Interviewer: What surface does this nanobody cover on its target, an Hpt domain-containing protein from Hymenobacter?

The target sequence is: MNPQFFIRPSSMHIGQLITATMGPPAPVHYDFSGLGKLAHDAGFVREIQHMFIDRVPGQLVQLETAIEAGDWTSIAHQAHSLKATFGNLCIEPGLGLLKEMEVIAYQHRDKLELRAILLGVAEAAEAVLGIFRQELGRAA

The starting binder is: QVQLQESGGGLVQAGGSLRLSCAASGNTSSLYVMGWYRQAPGKEREFVAAIATRGITVYADSVKGRFTISRDNAKNTVYLQMNSLKPEDTAVYYCASLSSKYWGQGTQVTVSS

Designer: It covers a helical surface around the target's E113, A116, L119 and E123, plus neighbouring loops bearing P27 and P93. Numbering is sequential along each chain, not an antibody scheme. Every structure and binding outcome here is computed rather than measured.

Interviewer: Each design is compared with the template, the best so far. Where does Y32W stand?

Designer: Far behind in predicted binding. The binder's Y32, in CDR1, nestles among target residues including A26, P27, P93 and G120, and hydrogen-bonds to the P27 backbone. With tryptophan, no reliable bound arrangement emerges, suggesting a site particular about ring shape or hydrogen bonding. Tyrosine stays.

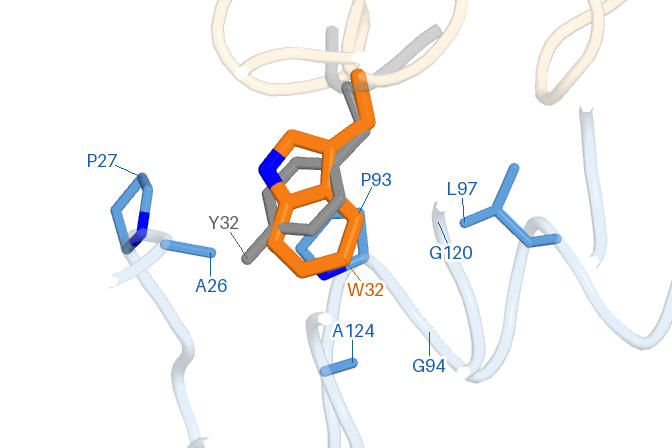
Y32W near the target's A26, P27 and P93, with the old side chain gray, the new one orange and target residues blue. In every panel, a dashed line is a polar contact in that particular model; the description keeps to bonds found in a majority of the models.

Interviewer: How does S29F look for binding?

Designer: Promising: predicted binding improves. This CDR1 serine has no consistent partner, whereas phenylalanine lies against the target's P27, V28, H29, E92 and P93. Burying that loop surface probably outweighs the L97 contacts lost by the binder's Y32 and S99. This becomes the template.

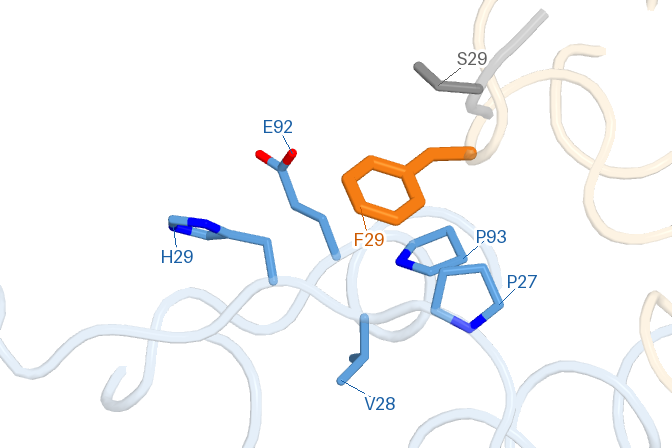
S29F beside the target's P27, V28, H29, E92 and P93, with the old binder overlaid on the new pose.

Interviewer: Is I56S tolerated without loss of affinity?

Designer: Yes, and predicted affinity even improves, so it carries forward. In CDR2, isoleucine touches the target's L17 and L119, while serine keeps only L119. The contacts don't explain the gain.

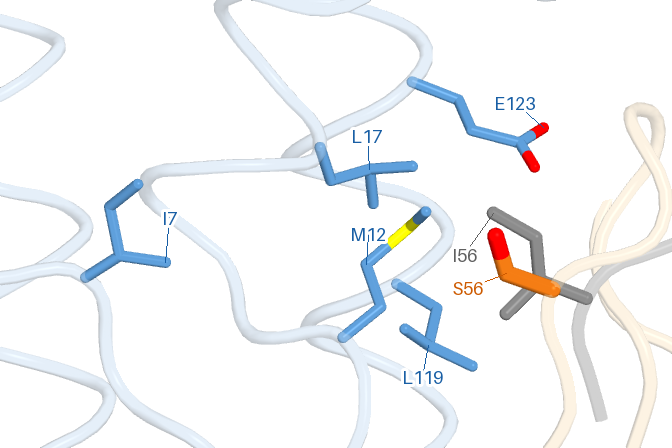
I56S with the target's L17, L119 and E123.

Interviewer: Where does A52S stand against the template?

Designer: Ahead, as modelled. This CDR2 alanine rests against the target's L119 and E123, while serine hydrogen-bonds to E123. A small hydroxyl plausibly suits that carboxylate, even though the binder's T53 loses its backbone bond to E123 and its contact with A26. Serine joins the template.

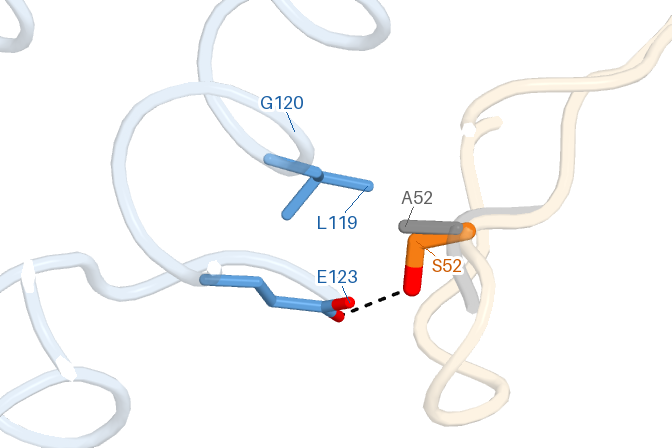
A52S beside the target's L119, G120 and E123.

Interviewer: How does Y32F look?

Designer: Poor; predicted binding deteriorates. Removing the hydroxyl costs the bond to the target's P27 backbone, and the ring no longer settles against the target. The binder's T28 and F29 also lose P27, although L31 reaches it and T53 bonds to E123. The hydroxyl seems to anchor CDR1, so tyrosine remains.

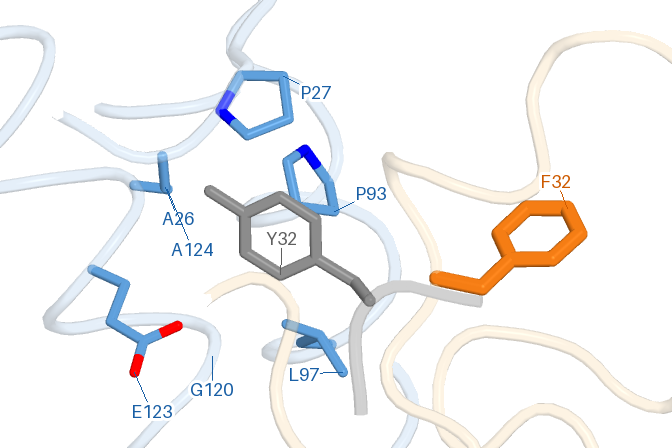
Y32F near the target's A26, P27, P93 and G120.

Interviewer: Are T53Y and S99L, made together, tolerated?

Designer: Yes, and computed affinity rises. Both original residues only graze the target. In CDR2, Y53 now rests on the target's A26 and P27, and its backbone bonds to E123. In CDR3, L99 covers the target's G96 and L97. Both plausibly bury nonpolar surface, but neither can be credited alone. Both enter the template.

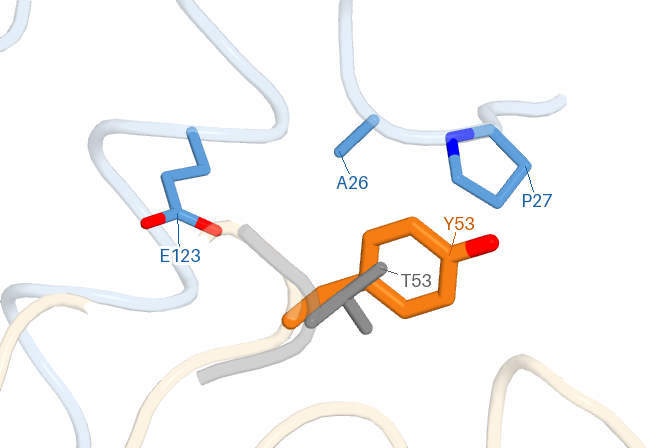
T53Y beside the target's A26, P27 and E123.

Interviewer: Where does K101W stand?

Designer: Level with the template in predicted binding. The CDR3 lysine touches the target's E100 but sits near the similarly charged R109. Tryptophan removes that positive charge and hydrogen-bonds to E100, while the binder's F47 loses E113 and V58 loses L119. These effects may cancel, and lysine stays.

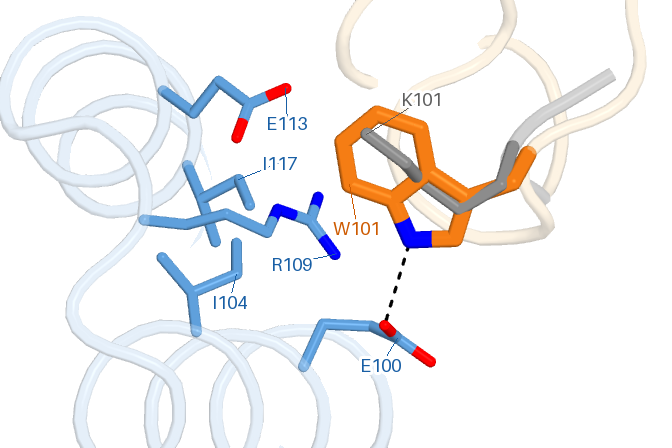
K101W with the target's E100, R109 and E113.

Interviewer: How does Y59F look for binding?

Designer: Unremarkable, with predicted binding about unchanged. Either ring at this CDR2 position merely brushes the target's L112, with phenylalanine also skimming S10, so the hydroxyl probably matters little. The binder's S52 slips off L119, and the template stands.

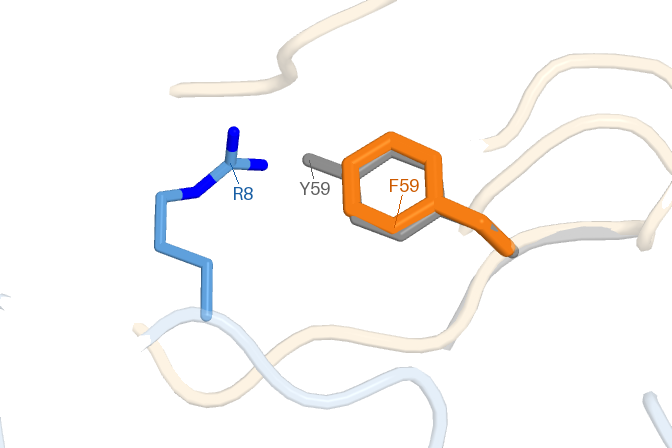
Y59F with the target's R8.

Interviewer: Is T28I tolerated?

Designer: Yes, with expected affinity much the same. Threonine and isoleucine at this CDR1 position both lean on the target's P27, so the extra hydrophobic bulk finds no new partner. Threonine is kept.

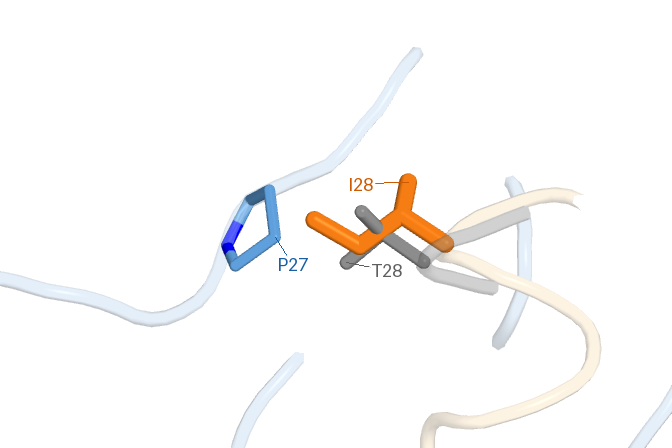
T28I beside the target's P27.

Interviewer: Where does F29W stand?

Designer: About even, by prediction. Tryptophan covers the same target residues as phenylalanine, P27 through H29 plus E92 and P93. The patch apparently accepts a larger ring without rewarding it, so phenylalanine stays.

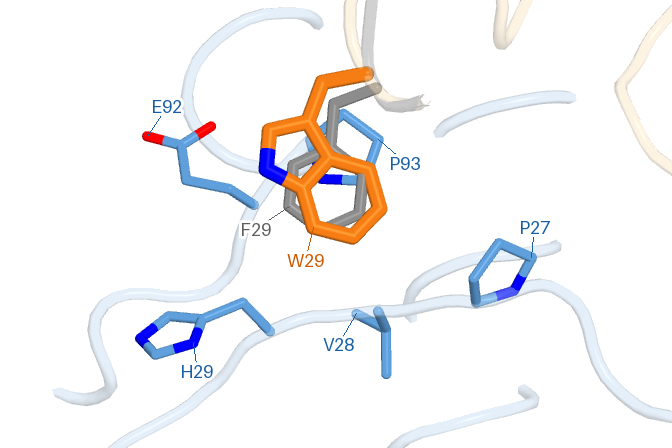
F29W against the target's P27, V28, H29, E92 and P93.

Interviewer: How does F29Y look?

Designer: Predicted binding is essentially unchanged. Tyrosine adds hydrogen bonds to the target's V28 and H29 backbone but gives up E92. Such bonds may only replace ones made with water, and the aromatic ring seems to be what counts. The template is unaltered.

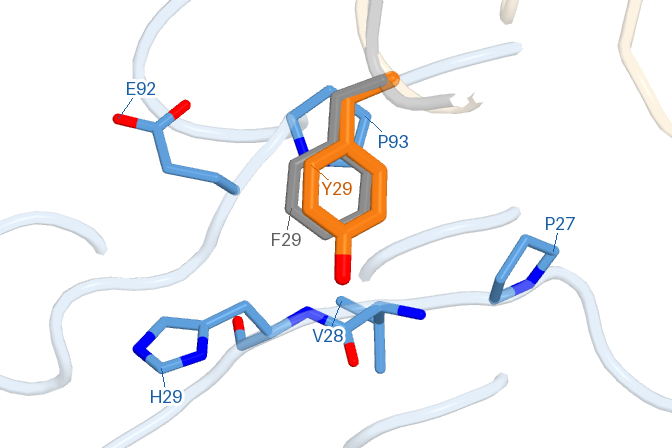
F29Y against the target's P27, V28, H29, E92 and P93.

Interviewer: Is S56R tolerated without loss of affinity?

Designer: Yes, with modelled affinity about the same. Arginine keeps serine's contact with the target's L119 and adds salt bridges to E123 and E126, which may gain little after the cost of shedding water. Since a long side chain fits, size alone is unlikely to explain isoleucine's weaker showing. Serine stays.

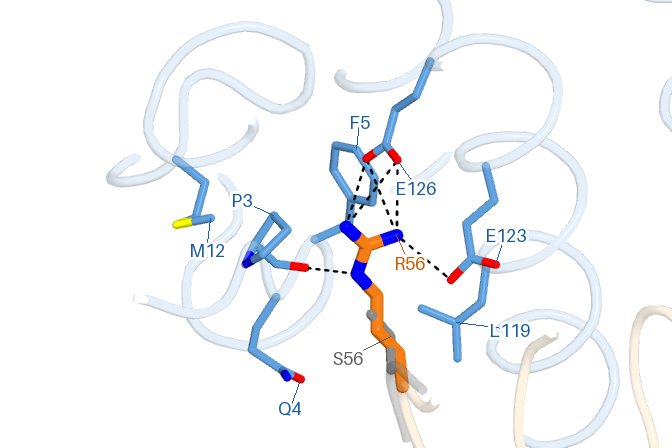
S56R near the target's L119, E123 and E126.

Interviewer: Where does Y53F stand?

Designer: On a par with the template, as computed. Phenylalanine preserves the contacts with the target's A26 and P27 and the backbone bond to E123. The hydroxyl appears dispensable here, unlike on the binder's Y32, but tyrosine is retained.

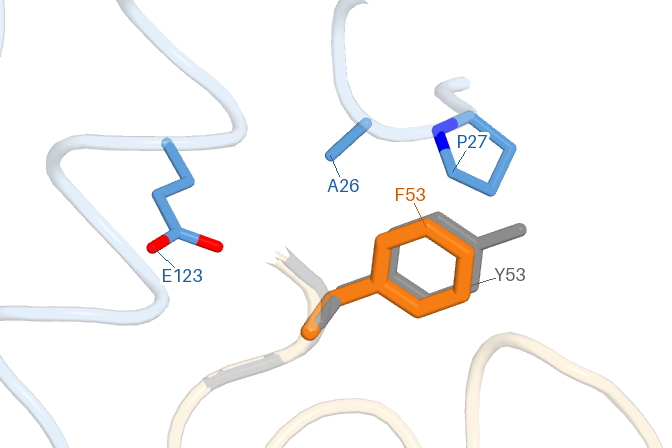
Y53F beside the target's A26, P27 and E123.

Interviewer: How does G55R look?

Designer: Neutral for predicted binding. Like glycine, arginine at this CDR2 position hardly reaches the target's E123, and it forms no salt bridge. The binder's S52 and V58 lose L119, and glycine stays.

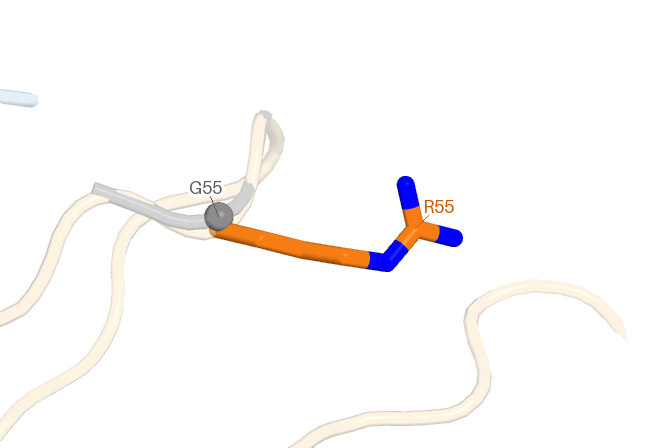
G55R, with no target residue close enough to be drawn.

Interviewer: Is T28V tolerated?

Designer: Yes, predicted affinity holds, and the template stays. Valine swaps threonine's hydroxyl for a methyl and still meets the target's P27. The binder's V58 loses L119, as in most of the level designs, so that contact looks expendable.

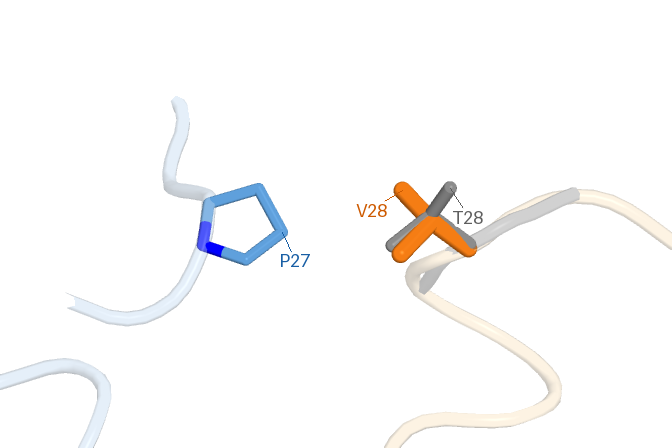
T28V beside the target's P27.

Interviewer: Where does S52H stand?

Designer: Far behind in predicted binding. Histidine presses against the target's L119, G120 and E123, trading serine's bond to E123 for one to the G120 backbone. The binder's Y32 loses its hold on P27, and Y53 its backbone bond to E123. Where alanine and serine fit, a ring probably pushes the loops out of place. Serine remains.

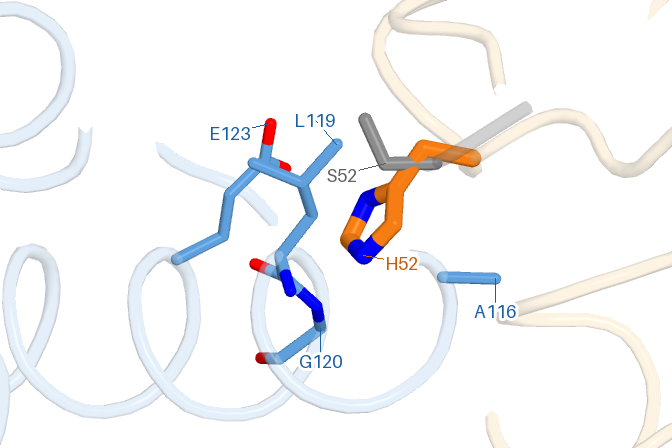
S52H with the target's A116, L119, G120 and E123.

Interviewer: Which design is best overall?

Designer: The one combining S29F, A52S, T53Y, I56S and S99L. It is predicted to bind far better than the starting nanobody, with a confidently modelled interface.

Its sequence is: QVQLQESGGGLVQAGGSLRLSCAASGNTFSLYVMGWYRQAPGKEREFVAAISYRGSTVYADSVKGRFTISRDNAKNTVYLQMNSLKPEDTAVYYCASLLSKYWGQGTQVTVSS

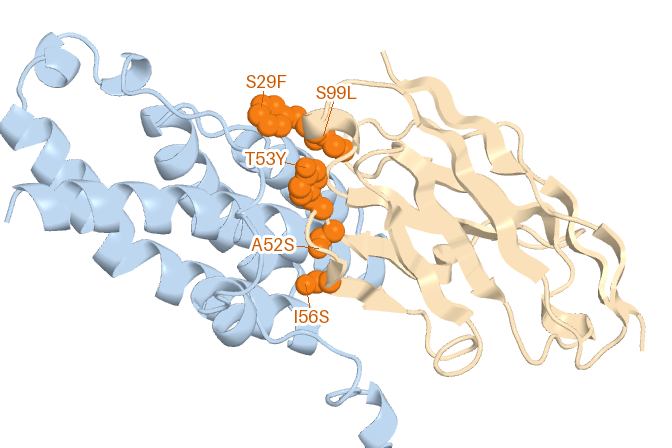
The final complex, with the target pale blue, the binder pale orange and side chains that differ from the start as orange spheres.

Interviewer: What does this target want from a binder?

Designer: The predictions favor an aromatic ring at binder position 29, covering the target's loops around P27 and P93, and tyrosine at 32, bonded to the P27 backbone. They favor a small side chain at 52, preferably serine bonded to the target's E123, and serine over isoleucine at 56, where arginine does about as well. An aromatic at 53 and leucine at 99 are supported as a pair.

Other contacts are present but untested by substitution. The binder's R54 bonds to the target's M22 to P24 backbone and pairs with E126, its framework Y37 bonds to E113, and V33, F47, V58 and L98 supply hydrophobic contact with the helical surface.

The substitutions tried at binder positions 28, 55, 59 and 101 bring no clear predicted gain. What the predictions disfavor is replacing the binder's Y32, even with another aromatic, or crowding position 52 with a ring such as histidine's.